Side-chain substitutions in a minibinder against a Serratia fimbrial protein

The target is a fimbrial protein from Serratia, or possibly one domain of it. Its binding site spans several strands and adjoining loops, where two tryptophans lie among charged and hydrophobic side chains.

Target sequence: MKMTDIVAAGALVSTIIFPAYAVNISAEFTGAVVPTPCRVVNNSQTVNLGQVSSEKFSGVGSENNPTQFTIDLEGCEGANNVWTSMHGTADKNSPDYFALAPTAGAARGVAIKVLSYDNMLQKPSGEKLWWEMLSSSRKLSYTASYIQTATQIGTGIANALVTFDIEYR

Starting minibinder, 67 residues: MSLEYLDVTIRKNQDGEEFIAVKVKKDVSKEELKEIEEKLREIFDSLGLEMEVDPEGKHFAAKPKKQ

All structures and outcomes here come from model predictions, not experiments. At the start, the binder's three strands and nearby loops cover target W83 and W130 and form salt bridges with target D118, E127, K128 and E132. Each mutant is made from the running best, initially this starting design, and compared with it.

Predicted binding strength for the K63P variant is higher than for the running best. This loop lysine pairs with target E132, whereas proline rests against target W130. Binder K66 takes over the salt bridge, so the gain may come from covering an aromatic ring while E132 keeps a partner. K63P is carried forward.

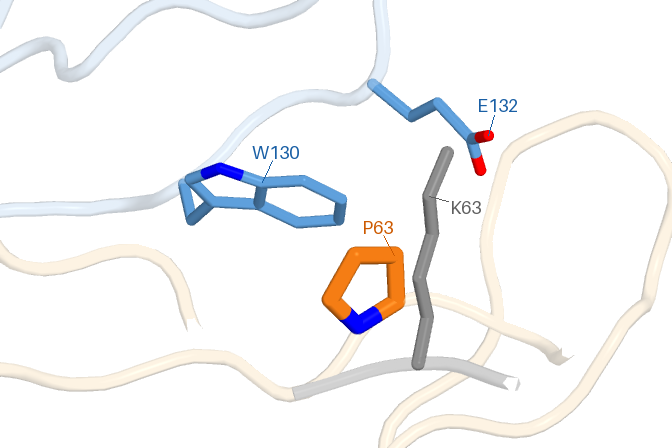
K63P beside target W130 and E132, with the old side chain gray, the new one orange and target residues blue. Only one of the repeated predictions is pictured each time, with dashes for its possible hydrogen bonds; the text goes by what most predictions agree on, which may be fewer bonds.

Mutant F60V brings a large predicted affinity loss. The phenylalanine, on the third strand, only grazes target W83, yet with valine the binder cannot be placed reliably. So slight a contact does not explain this; F60 may instead support the binder's own fold.

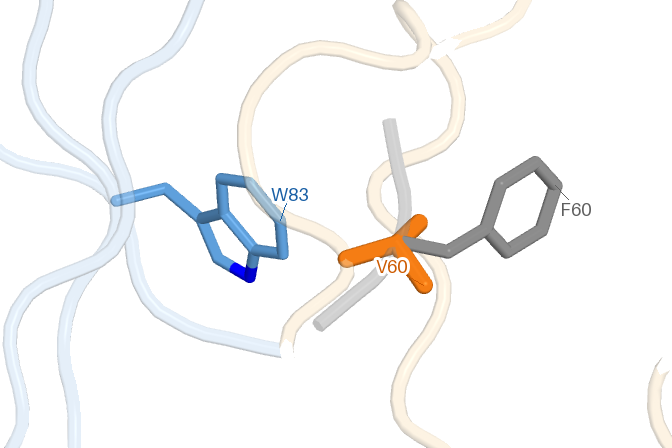
F60V near target W83, laid onto the earlier design's pose.

For binding to the target, E52D with H59N is predicted to be beneficial. In its loop, E52 hydrogen-bonds to target N81, while the shorter aspartate bonds to target W83 and W130, whose ring NH groups suit a carboxylate. On the third strand, asparagine keeps histidine's contacts with target W83 and K128. The new hydrogen bonds may help, but neither substitution is tested alone. Both are kept.

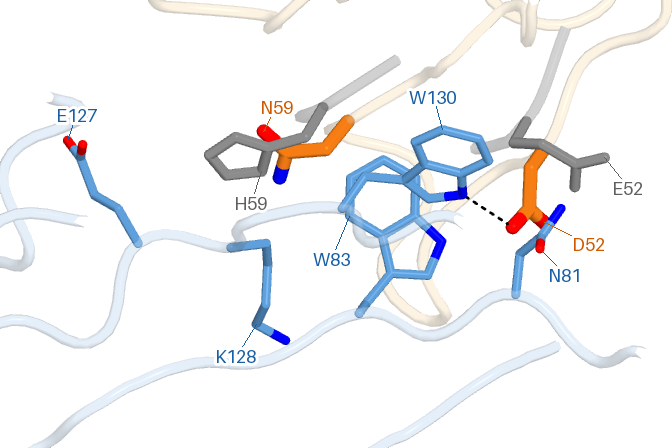
E52D and H59N with target N81, W83, K128 and W130.

Computed binding strength for the A61D variant is far lower than for the running best. This third-strand alanine nestles against target W83 and W130, and the mutant has no dependable bound arrangement. Aspartate probably forces extra bulk and a poorly solvated charge into a space suited to a methyl group.

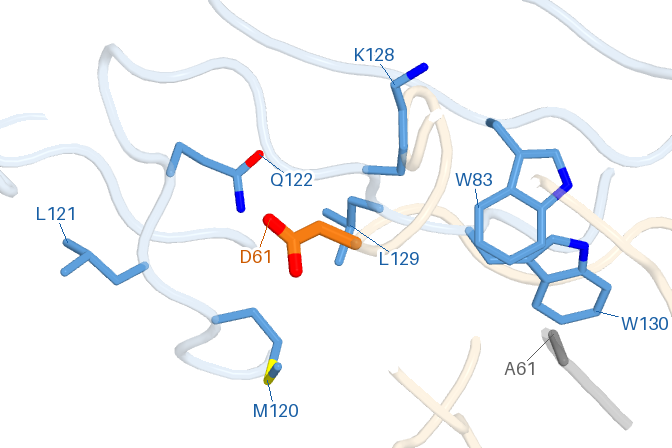
A61D near target W83, K128 and W130, laid onto the earlier pose.

Mutant R11F shows a large loss of predicted affinity. From the first strand, arginine pairs with target D118, lies along M120 and L129, and hydrogen-bonds to the W130 backbone. Phenylalanine can supply neither polar interaction, which may be why no convincing complex emerges.

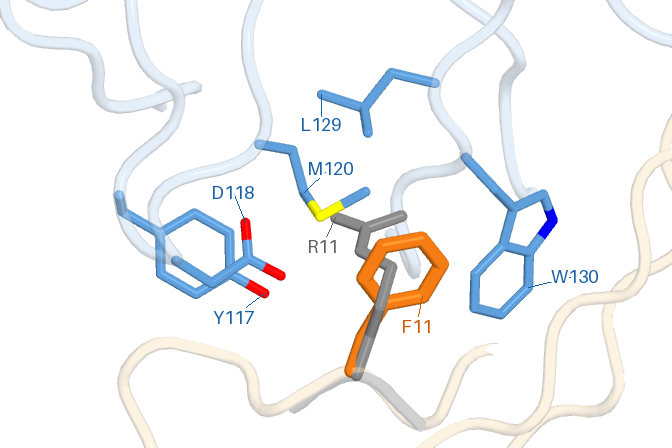
R11F near target D118, M120, L129 and W130, laid onto the earlier pose.

For binding, the combination N13Y, F19W and V53Q is predicted to be strongly detrimental. On the binder's strands, N13 hydrogen-bonds to target E132 and F19 leans on target W130, while loop residue V53 meets target W83 and R169. The mutant's placement is uncertain. Larger side chains may crowd the interface, though no single substitution can be blamed.

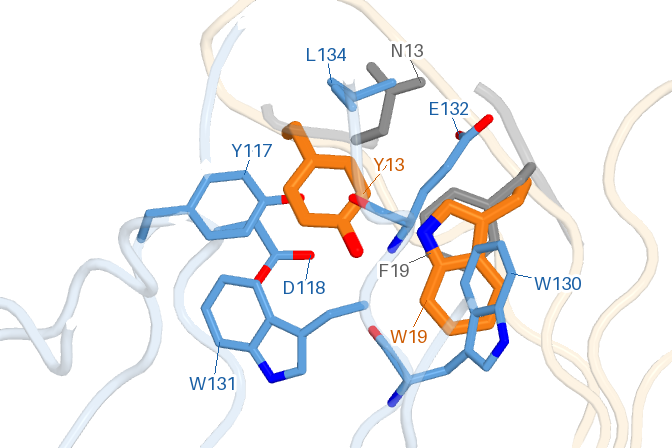
N13Y and F19W near target W130, W131 and E132, laid onto the earlier pose.

Modelled binding strength for the P64I variant falls far below that of the running best. This loop proline just brushes target E132; isoleucine makes no lasting contact, and binder R11 loses its packing against target L129. These changes seem too small to explain the loss, so proline's restraint of the backbone may matter more.

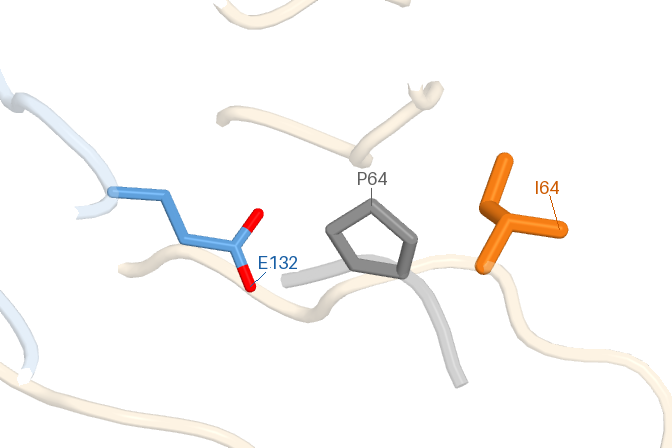
P64I beside target E132.

The mutant with E37P and F60W gives a large predicted affinity loss. The substitutions remove a helix glutamate that pairs with target R169 and enlarge the ring near target W83, leaving no trustworthy pose. Proline could disrupt the helix, tryptophan could strain the fold, or both.

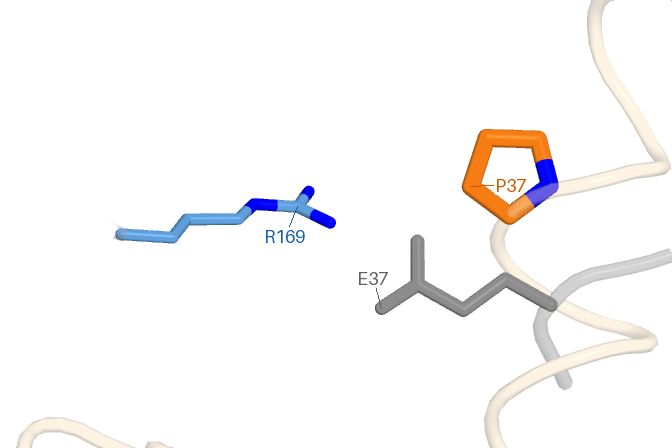
E37P near target R169, laid onto the earlier pose.

For binding to the target, P63S is expected to be very detrimental. Serine gives up proline's contact with target W130 and scarcely reaches E132. The binder shifts, and its D15 leaves target L134. Since proline also outperforms lysine here, its rigid, nonpolar ring appears to be what suits this position.

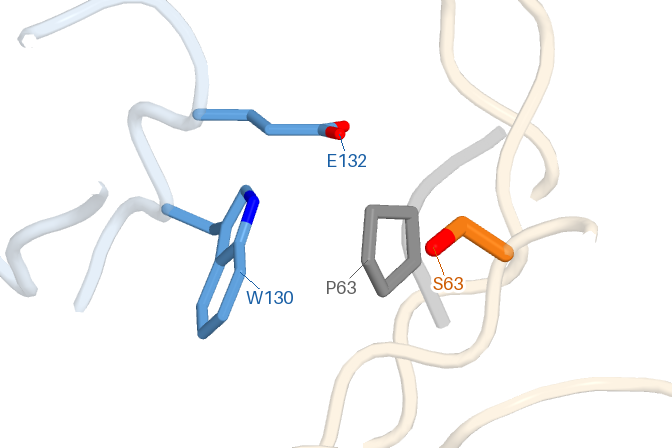
P63S with target W130 and E132.

Predicted binding strength for the variant with K23G and N59M is much lower than for the running best. Second-strand K23 pairs with target E127, and N59 sits against target W83 and K128; the mutant's contacts cannot be assigned with confidence. Glycine removes the charge and may loosen the strand, while methionine may fit poorly, but their effects are not separable.

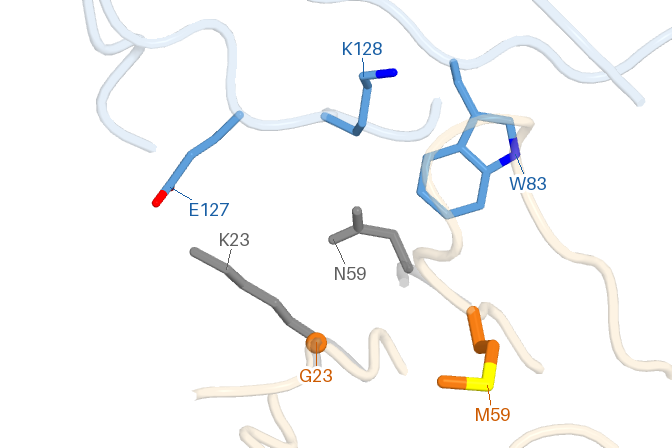
N59M and K23G near target W83, E127 and K128, laid onto the earlier pose.

Mutant F60Q produces a steep drop in predicted affinity. Phenylalanine's glancing contact with target W83 again gives way to an unresolved complex. Smaller, larger and polar replacements all fare badly, the larger one alongside another substitution, which suggests that phenylalanine fills a specific space within the binder.

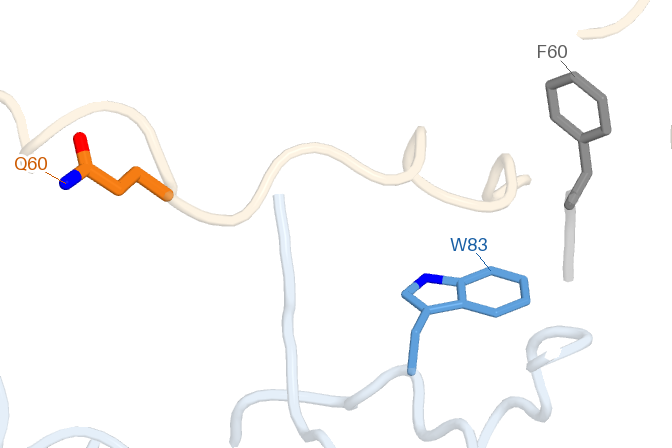
F60Q near target W83, laid onto the earlier pose.

For binding, K23R, L49M and P55S together are predicted to be beneficial. Arginine keeps the salt bridge to target E127, packs against it, and adds a hydrogen bond to the target's K128 backbone. Loop residue 55 exchanges packing on target E167 for hydrogen bonding through both backbone and side chain. Position 49, also in a loop, has no persistent target contact either way. The binder shifts, and its E37 parts from target R169. The added hydrogen bonds plausibly outweigh that cost, though credit belongs to the set. All three substitutions are carried forward.

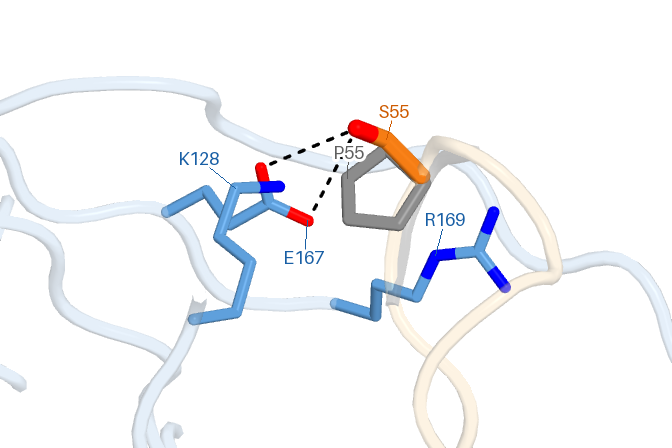
P55S with target K128, E167 and R169, the old binder laid onto the new pose.

Computed binding strength for the variant with V8I, D15L and E38D is lower than for the running best. Leucine touches target L134, as the loop aspartate does, while strand position 8 and helix position 38 stay clear of the interface. The binder shifts, and its Q14 loses a hydrogen bond to target S141, which may contribute.

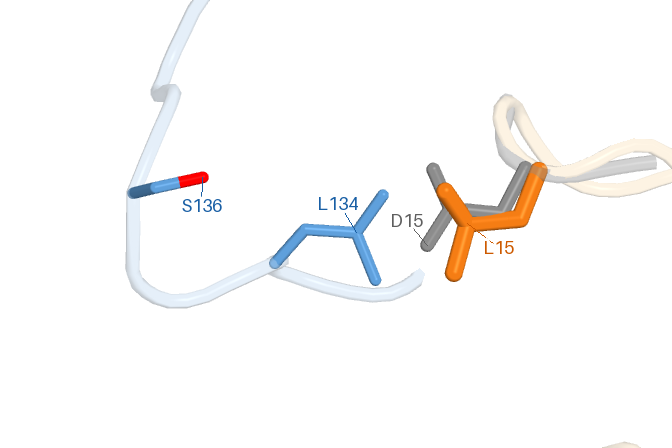
D15L beside target L134 and S136.

The mutant with E38S, E42R and A61M shows a large predicted affinity loss. Neither helix position, 38 or 42, engages the target before or after. Methionine still contacts target W83 and W130, but the binder moves. As with A61D, excess bulk is a reasonable suspect, although the helix substitutions may also matter.

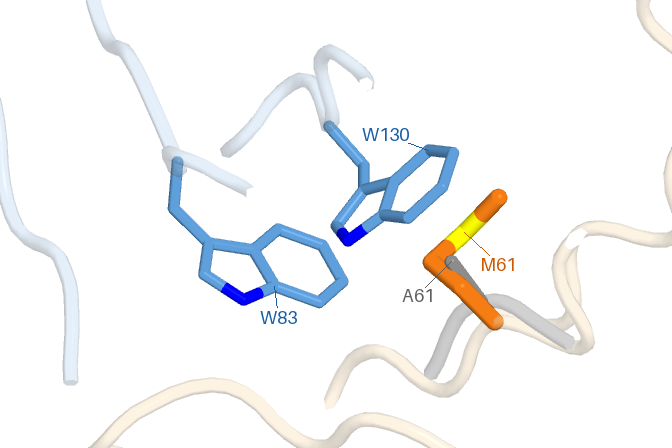
A61M with target W83 and W130.

For binding to the target, M1I with R11V is predicted to be highly detrimental. The binder's first residue loses a faint contact with target L12, and of arginine's partners valine retains only target M120. The binder shifts, gaining polar contacts with target R138 and S141 but losing its hold on Y117's backbone hydrogen-bond partner K12, its N13 bond to target E132 and its D15 contact with target L134. Together with R11F, this points to the missing arginine as the likelier cause.

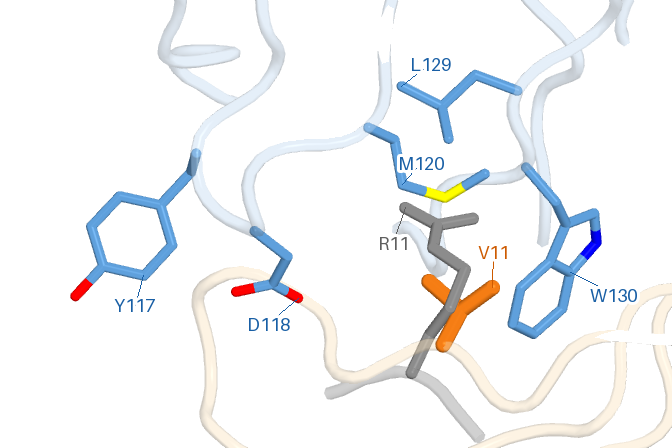
R11V with target Y117, D118, M120, L129 and W130.

Modelled binding strength for the variant with M1D, L6I and K65E is far lower than for the running best. Of these binder positions, only M1 even skims the target, at L12, and none of the replacements makes a stable contact. The pose moves, and binder Q14 loses its bond to target S141, but the contacts do not account for so large a loss.

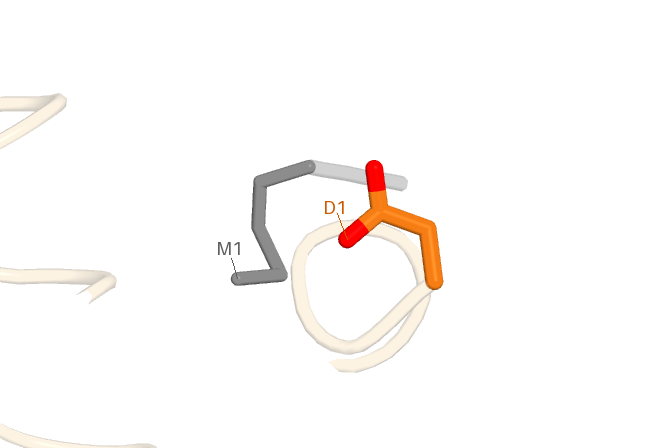
M1D, with the old binder laid onto the new pose and no target residue close enough to draw.

The overall best design carries K23R, L49M, E52D, P55S, H59N and K63P. It is predicted to bind far better than the start, and its interface is modelled with confidence.

Final sequence: MSLEYLDVTIRKNQDGEEFIAVRVKKDVSKEELKEIEEKLREIFDSLGMEMDVDSEGKNFAAPPKKQ

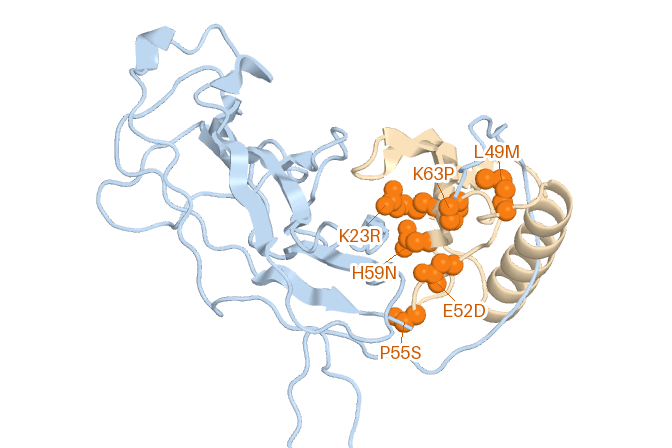
The final complex, with the target pale blue, the binder pale orange and side chains that differ from the start as orange spheres.

The predictions favor a binder that fits closely around target W83 and W130: a small alanine at 61, an aromatic ring at 19, proline at 63, and the short polar pair D52 and N59. Around this center they favor matched polar partners. Binder R11 supplies both length and charge for target D118, M120 and L129, while binder R23, D54, S55 and K66 meet target E127, K128, E167 and E132, respectively. They also favor keeping binder F60 and P64, probably for structural support. The changes to avoid are bulk or charge at 61, hydrophobic replacements for R11, serine in place of P63, and replacing a residue on the assumption that little target contact means little importance.